The target was the DUF6973 domain-containing protein from Treponema pedis.

Target sequence: MKRDEGSERGAFRHALWQSIIASKDGFSVATDIGNGHDKDILKMNKPPYADLESADAFAEQLNNIIGRGIGLDNTNASPSELAKMVLDEFHTNGLFTVTKNEDGSYGAQYTRLSKEEYDYAIGILNKLNEKGLINK

Starting nanobody (VHH), numbered sequentially along the chain: QVQLVESGGGLVQAGGSLRLSCAASGFTGRIPHMYWYRQAPGKEREWVAAITWFGDETEYADSVKGRFTISRDNAKNTVYLQMNSLKPEDTAVYYCYVTGYGNYWGQGTQVTVSA

Folding the sequences together gives this model.
Amino acid sequence: MKRDEGSERGAFRHALWQSIIASKDGFSVATDIGNGHDKDILKMNKPPYADLESADAFAEQLNNIIGRGIGLDNTNASPSELAKMVLDEFHTNGLFTVTKNEDGSYGAQYTRLSKEEYDYAIGILNKLNEKGLINK
Amino acid sequence: QVQLVESGGGLVQAGGSLRLSCAASGFTGRIPHMYWYRQAPGKEREWVAAITWFGDETEYADSVKGRFTISRDNAKNTVYLQMNSLKPEDTAVYYCYVTGYGNYWGQGTQVTVSA
């Protein structure tokens, strides 16, 4: 498994990236950029998936959708504000990661960030804000 | 418990219409994409239609395009299939399907289209 495929870090990164684009440039722009070669996500990657790459592409698209929603609701929010909101969403409701099913197929799994992981991530975000390393 | 319950099936004459519903319960979060499949006697289960999280994208099998419409009500976690201009070839058990929390199938609802 590649380090970020289907991971929690990958999930956060995709949601945040899309939230920033949608917040700044709007839902249509974020959708076009996020879809890339996967424009017909419902056509090409019907579950269940035989390989990790297909399940990861599906999970990424789902996390992009979540991030777009956050960005749309928070027009012109700073990256720091959006990172907090994505972490809140990850902890409260979850983002999608990839797991292997009992039958050997792969699936996207709705996964919550634990309290411990959330507190750690918030701590890092606060440190970056204190040092002026994130555009407020 | 995770549960998918289909309804709205029945017997209808060719050219008629039916509206299927699938109510999803027992899920702890939102269901991002929802699907309809069908299985005719002696055939493999086949995909019919899909709808995204917000209902902003839909897709259909070629055999049903222009006749069937998928929609969803996120407040009720319910997906619908409006089936118009029904043909005998549409006779099957119709299943809703959810992914993102494992693979869950409904019990199915029978649609029978008489000539």
């Amino acid at each position: 498994m590649k380090r970020d495929e289907g991971s929690e870090r990958g999930a956060f990164r995709h949601a945040l990236w899309q939230s920033i684009i949608a917040s700044k440039d709007g839902f249509s722009v974020a959708t076009d950029i996020g879809n890339g070669h996967d424009k017909d996500i419902l056509k090409m990657n019907k579950p269940p998936y035989a390989d990790l790459e297909s399940a990861d592409a599906f999970a990424e698209q789902l996390n992009n959708i979540i991030g777009r929603g956050i960005g749309l609701d928070n027009t012109n929010a700073s990256p720091s504000e959006l990172a907090k909101m994505v972490l809140d969403e990850f902890h409260t409701n979850g983002l999608f990661t990839v797991t292997k099913n009992e039958d050997g197929s792969y699936g996207a799994q709705y996964t919550r960030l634990s309290k411990e992981e959330y507190d750690y991530a918030i701590g890092i975000l606060n440190k970056l804000n204190e040092k002026g390393l994130i555009n407020k | 418990q995770v549960q998918l319950v289909e309804s709205g099936g029945g017997l209808v004459q060719a050219g008629g219409s039916l509206r299927l519903s699938c109510a999803a319960s027992g899920f702890t979060g939102r269901i991002p994409h929802m699907y309809w499949y069908r299985q005719a006697p002696g055939k493999e289960r086949e995909w019919v239609a899909a709808i995204t999280w917000f209902g902003d994208e839909t897709e259909y099998a070629d055999s049903v395009k222009g006749r069937f419409t998928i929609s969803r009500d996120n407040a009720k976690n319910t997906v619908y299939l409006q089936m118009n201009s029904l043909k005998p070839e549409d006779t099957a058990v119709y299943y809703c399907y959810v992914t993102g929390y494992g693979n869950y199938w409904g019990q199915g609802t029978q649609v029978t289209v008489s000539a």

Every structure and binding verdict here is a prediction from a modeled interface, not a measurement.

The first variant carried p.Trp53Thr in CDR2. The starting design, which was the initial template, had no reliable placement on the target, so Trp53 had no assignable partners. Introduced into the binder, the substitution compromised predicted affinity. The variant could not be placed either, leaving no contacts to explain the cost of trading a large aromatic side chain for a small polar one.

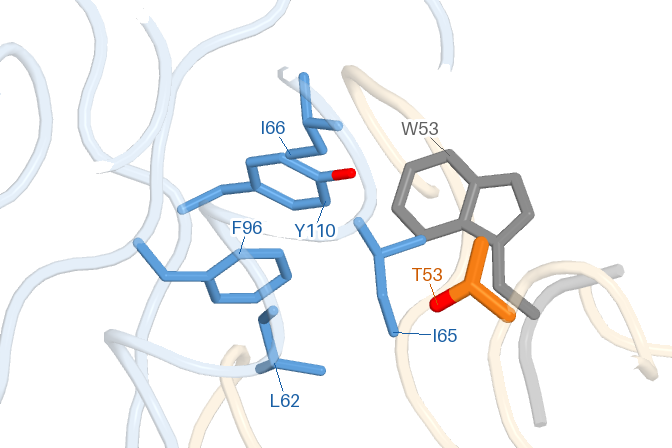
The p.Trp53Thr site, with the old side chain in gray, the new one in orange, and target Leu62, Ile65, Ile66, Phe96 and Tyr110 in blue. Each close-up shows one of several predicted models, with close polar atoms joined by dashes; some don't hold up in repeat predictions, and the text doesn't count them.

Next door, p.Phe54Trp enlarged a CDR2 aromatic whose contacts were likewise unknown. Against the target, this variant was predicted to perform on par with the template. Trp54 settled against target Ile65, but that hydrophobic contact brought no clear advantage, and Phe54 stayed.

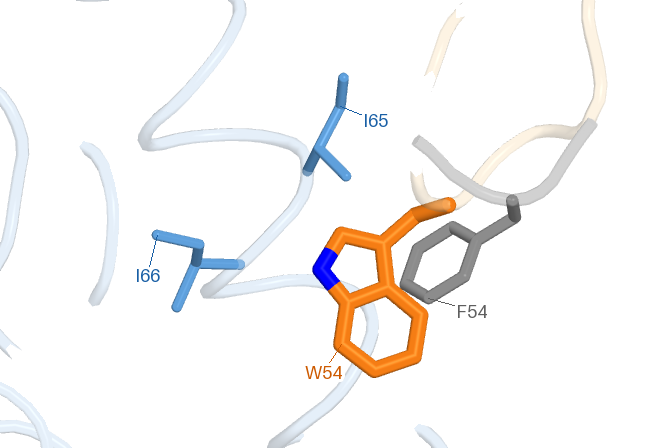
The p.Phe54Trp site with target Ile65 and Ile66.

In CDR1, p.Arg30Gly removed a long, positively charged side chain that had no defined partner. With glycine swapped in, the nanobody ended up a weaker predicted binder. Its position remained uncertain, so the loss of charge and the added loop flexibility were only possible explanations.

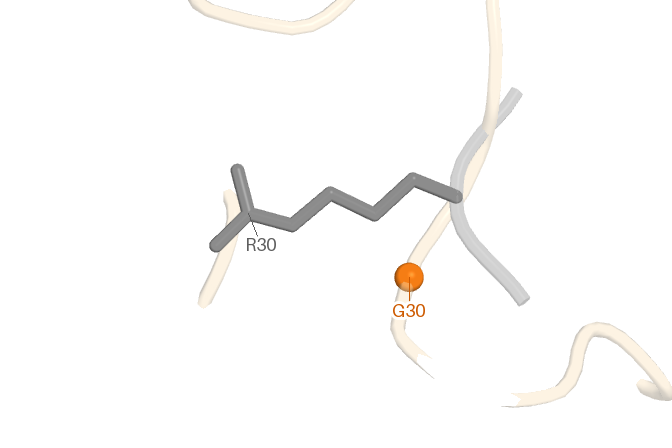
The p.Arg30Gly site, with no target residue near enough to be drawn.

The substitution p.Glu57Trp put a bulky aromatic in place of a CDR2 acid, again with no established contacts. My read of the prediction was a probable loss in affinity. No dependable binding arrangement emerged to suggest why, and the starting design remained the template.

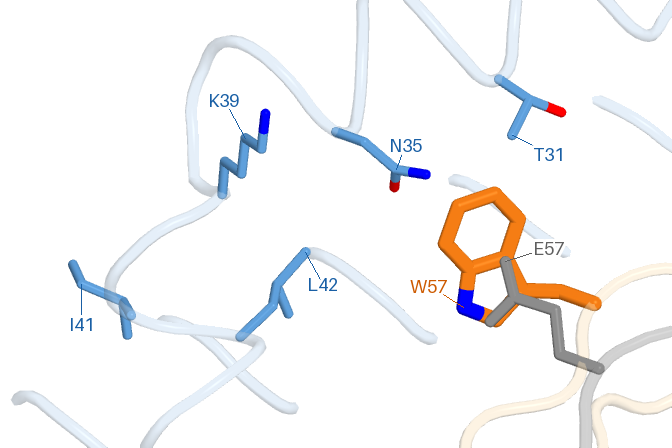
The p.Glu57Trp site with target Thr31, Asn35, Lys39, Ile41 and Leu42.

Back in CDR1, p.Gly29His added a side chain where glycine had no assignable contacts. It made predicted binding stronger, and the variant became the template. The nanobody now took a defined position, with His29 lying against target Asn93 and Tyr110 and hydrogen bonding to the Asn93 backbone. A ring capable of both packing and polar bonding plausibly gave the loop a foothold.

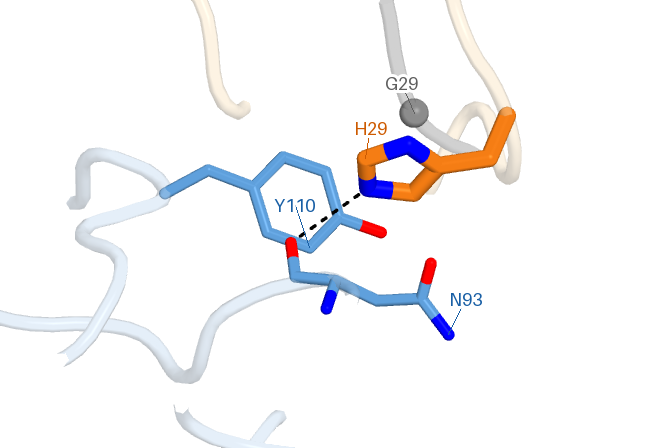
The p.Gly29His site with target Asn93 and Tyr110.

In CDR3, p.Gly100Thr replaced a glycine whose backbone hydrogen bonded to the backbones of target strand residues Ala108 and Tyr110. By the model's reckoning, the variant was a far weaker binder than the template. It no longer had a reliable placement. Backbone pairing requires a close approach and suitable torsion angles, and a branched threonine probably interfered with one or both.

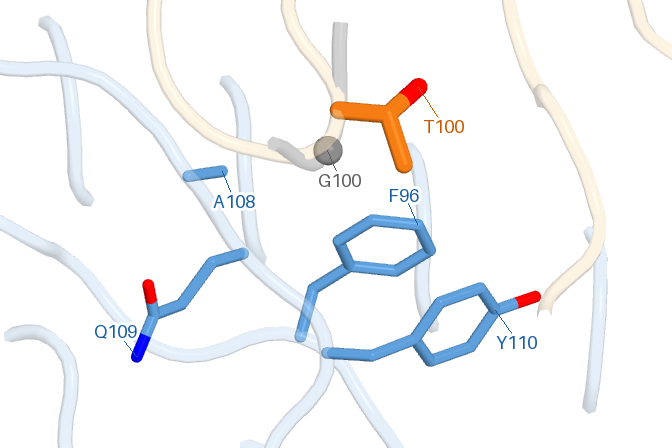
The p.Gly100Thr site with target Phe96, Ala108, Gln109 and Tyr110.

The adjacent substitution, p.Thr99Ile, made a CDR3 residue that rested on target Phe58 larger and more hydrophobic. Introduced into this template, it lowered predicted affinity and was not kept. The binding arrangement became uncertain, so the contacts offered no explanation.

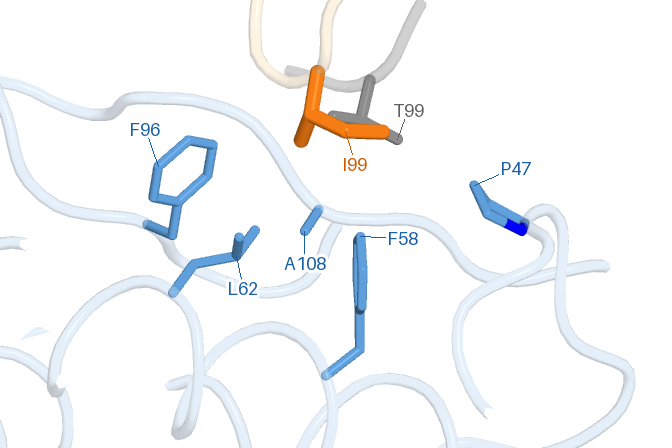
The p.Thr99Ile site with target Pro47, Phe58, Leu62, Phe96 and Ala108.

In CDR1, p.His33Ile replaced a histidine that touched target Phe58 and Leu62 and hydrogen bonded to Gln61. Against the target, the variant was predicted to outperform the template, and it took over that role. Ile33 gave up the hydrogen bond but retained the packing and also reached target Ile41 and Leu42. An aliphatic side chain probably suited this nonpolar helical surface better than a polar ring did.

The surrounding interface shifted too. Binder Arg30 gained a salt bridge to target Asp73, binder Pro32 met target Ile65, and binder His29 moved its hydrogen bond from target Asn93 to Tyr110. Binder Trp53 left target Ile66 and Phe96.

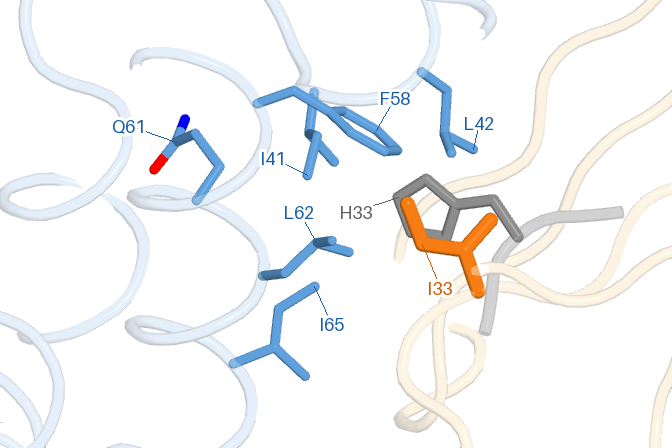
The p.His33Ile site with target Ile41, Leu42, Phe58, Gln61, Leu62 and Ile65.

At the same position, p.Ile33Trp enlarged the side chain that now spanned target Ile41, Leu42, Phe58 and Leu62. With tryptophan swapped in, the nanobody ended up a much weaker predicted binder. Trp33 reached only Leu62, while binder Ala50, Thr52 and Glu59 all separated from target Leu42. The indole was probably too large for the space and pushed the neighboring binder surface away.

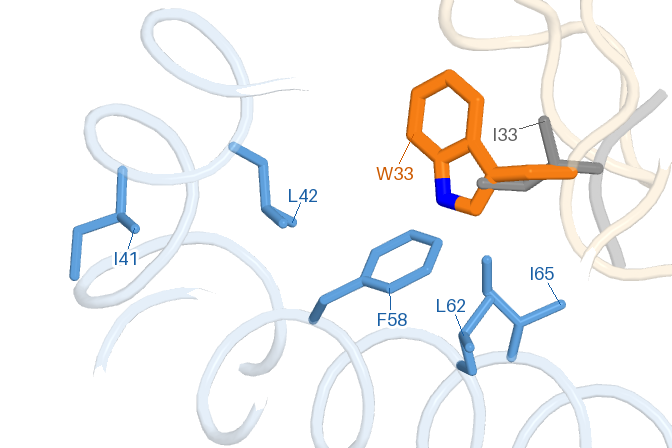
The p.Ile33Trp site with target Ile41, Leu42, Phe58, Leu62 and Ile65.

In CDR2, p.Phe54Leu removed a ring that, in the current template, nestled among target Phe27, Ile65, Arg68, Gly69 and Leu72. I read the prediction as a likely loss in affinity. Leu54 held on to Phe27 and Leu72 alone. Although still hydrophobic, leucine apparently lacked the broad, flat surface needed to cover this helical patch.

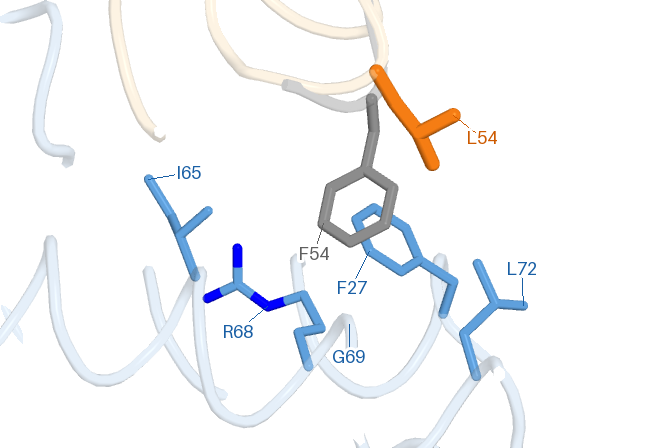
The p.Phe54Leu site with target Phe27, Ile65, Arg68, Gly69 and Leu72.

The substitution p.Pro32Ile altered a CDR1 proline seated against target Leu62, Ile65, Ile66 and Phe96. It made modeled binding weaker. Ile32 kept those partners except Ile66, but the binder also lost the His29 hydrogen bond to target Tyr110 and the Arg30 salt bridge to target Asp73. Proline's constrained backbone may have been holding the loop in a shape that served its neighbors.

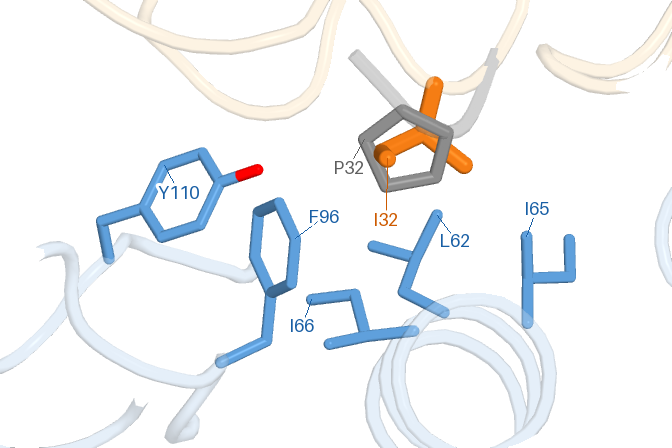
The p.Pro32Ile site with target Leu62, Ile65, Ile66, Phe96 and Tyr110.

With p.Phe54Val, a short branched side chain replaced the CDR2 ring that touched target Phe27, Ile65, Arg68, Gly69 and Leu72. The model rated this variant a weaker binder than the template. Val54 reached only Phe27. Binder Asp56 also left target Phe27, binder Ala50 left target Leu42, and binder His29 lost its bond to target Tyr110. As with leucine, a smaller aliphatic group seemed to underfill the site.

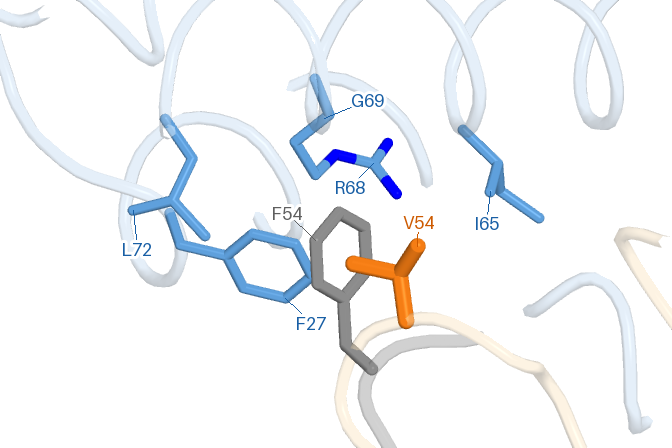
The p.Phe54Val site with target Phe27, Ile65, Arg68, Gly69 and Leu72.

In CDR3, p.Tyr101Thr removed an aromatic ring that leaned on target Tyr110. Introduced into the binder, it conserved predicted affinity. Thr101 made no persistent contact with the target, suggesting that the ring contributed little in this template. With nothing gained, Tyr101 was retained.

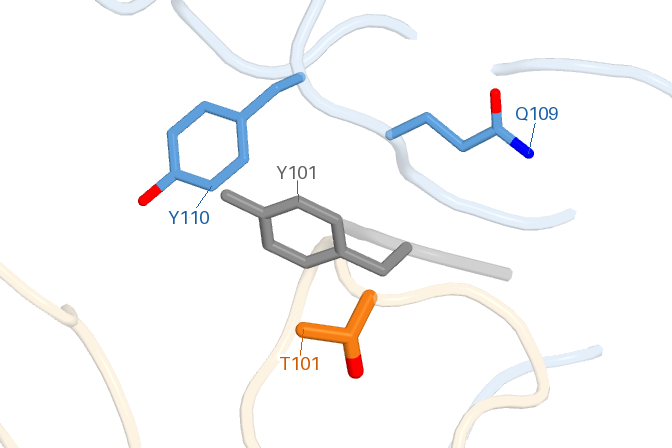
The p.Tyr101Thr site with target Gln109 and Tyr110.

The substitution p.Arg30Asn shortened and neutralized a CDR1 residue. Arg30 had formed a salt bridge with target Asp73, lain against Gly69 while bonding to its backbone, and used its own backbone to bond to target Tyr110. The variant was predicted to perform worse than the template. Asn30 preserved only the Tyr110 bond, presumably because it lacked arginine's reach and charge. Binder Thr99 gained a hydrogen bond to the backbone of target Ala108, but binder Pro32 and Ala50 parted from target Ile66 and Leu42, respectively.

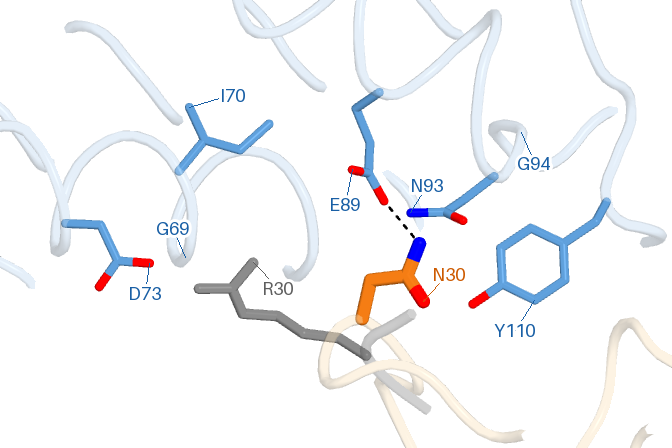
The p.Arg30Asn site with target residues including Gly69, Asp73 and Tyr110.

In CDR2, p.Thr52Trp enlarged a residue that touched target Leu42 and Ile65. With tryptophan swapped in, the nanobody was expected to bind much like the template, which stayed unchanged. Trp52 contacted target Ile41, Leu62 and Ile65. Binder Glu57 and Asn103 reached target Lys39 and Asn101, respectively, and binder Gly100 regained backbone pairing with target Tyr110. CDR1, however, lost its His29 hydrogen bond, its Arg30 salt bridge and the contact between Pro32 and target Ile65. The gains and losses probably canceled.

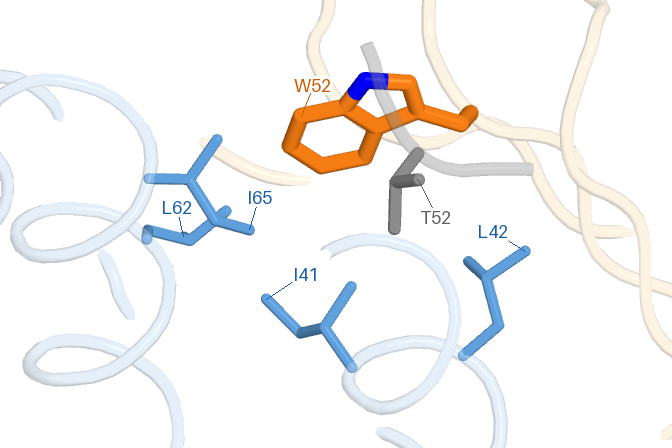
The p.Thr52Trp site with target Ile41, Leu42, Leu62 and Ile65.

The CDR3 substitution p.Thr99Ile came up again, with Thr99 still resting on target Phe58. My read of this prediction was a probable gain in affinity, and the variant became the template. Ile99 touched both Phe58 and Phe96 of the target, an aromatic environment that plausibly suited its added nonpolar surface. Binder Gly100 recovered its backbone bond to target Tyr110, and binder Tyr101 lay against target Asn93 and bonded to its backbone.

The only difference from the earlier, unfavorable p.Thr99Ile variant was p.His33Ile. Both positions bordered target Phe58, so Ile33 may have seated the binder in a way that accommodated Ile99.

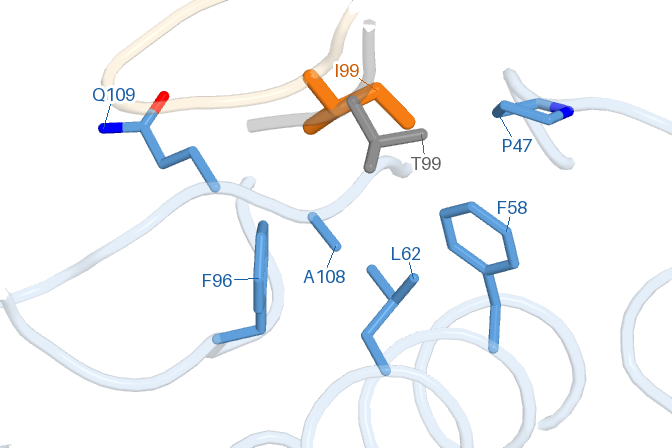
The p.Thr99Ile site with target Pro47, Phe58, Leu62, Phe96, Ala108 and Gln109.

On this template, p.Gly100Thr again replaced the CDR3 glycine, whose backbone was paired with that of target Tyr110. It made predicted binding far weaker. Thr100 touched Tyr110 without the backbone bond, and binder His29 lost its hydrogen bond to the same residue. Large losses in both backgrounds suggested that pairing with this strand depended on glycine's small size or conformational freedom.

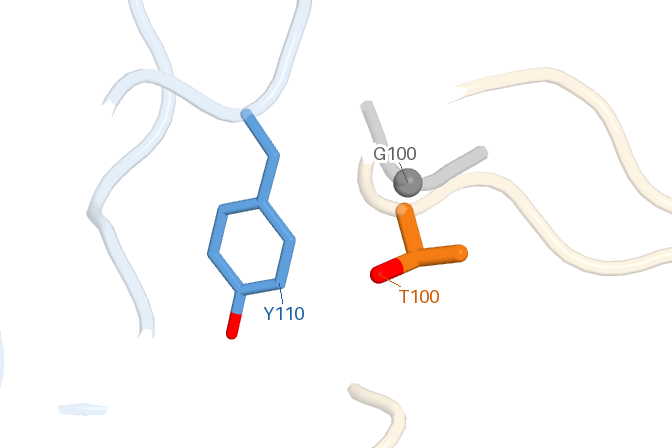
The p.Gly100Thr site with target Tyr110.

In CDR1, p.His29Trp enlarged the ring that lay against target Asn93 and Tyr110 and hydrogen bonded to the latter. By the model's reckoning, the variant was about as good a binder as the template, and His29 stayed. Trp29 kept both packing partners without the hydrogen bond, while binder Pro32 slipped off target Ile66. Ring packing may have mattered more than that bond, or the larger ring may have compensated for it.

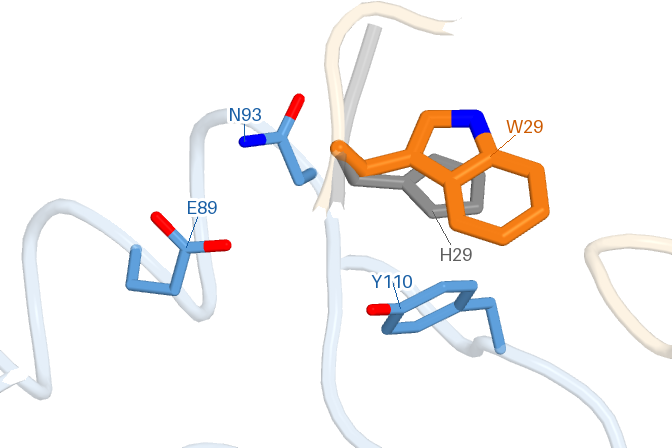
The p.His29Trp site with target Glu89, Asn93 and Tyr110.

The best design overall combined p.Gly29His, p.His33Ile and p.Thr99Ile. It was predicted to bind far better than the starting nanobody, although confidence in its modeled interface was only moderate.

Final sequence: QVQLVESGGGLVQAGGSLRLSCAASGFTHRIPIMYWYRQAPGKEREWVAAITWFGDETEYADSVKGRFTISRDNAKNTVYLQMNSLKPEDTAVYYCYVIGYGNYWGQGTQVTVSA

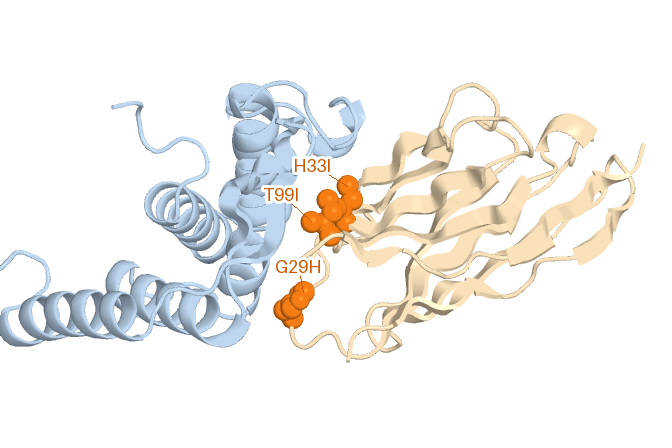
The whole final complex, with the target in pale blue, the binder in pale orange and the side chains that differ from the start as orange spheres.

Taken together, the predictions favored a binder that covered the target's nonpolar helical surface with side chains of fitting size. At binder position 33, isoleucine did better against target Ile41, Leu42 and Leu62 than polar histidine or bulky tryptophan. Position 54 favored an aromatic ring across the patch around target Phe27, Ile65 and Leu72, and position 32 favored proline over isoleucine. Binder Ile99 bridged target Phe58 and Phe96, but helped only with Ile33 present, so a rejected substitution could merit another look once its surroundings changed.

Around that core, the predictions favored a ring at binder position 29 against target Asn93 and Tyr110, arginine at position 30 within reach of target Asp73, and glycine at position 100 for backbone pairing with target Tyr110. Binder positions 52 and 101 each tolerated the substitution tried, although Tyr101 later acquired hydrogen bonds to target Asn93, Gln109 and Arg112 and was not retested. In the final model, binder Glu59 formed a salt bridge with target Lys43, while binder Glu57 bonded to target Asn35 but sat near the like-charged Asp40. Neither acid was varied in that setting.

The changes to avoid most, by these predictions, were threonine at binder position 100 and tryptophan at position 33, followed by shrinking Phe54 to an aliphatic residue, replacing Pro32 or stripping Arg30 of its length and charge.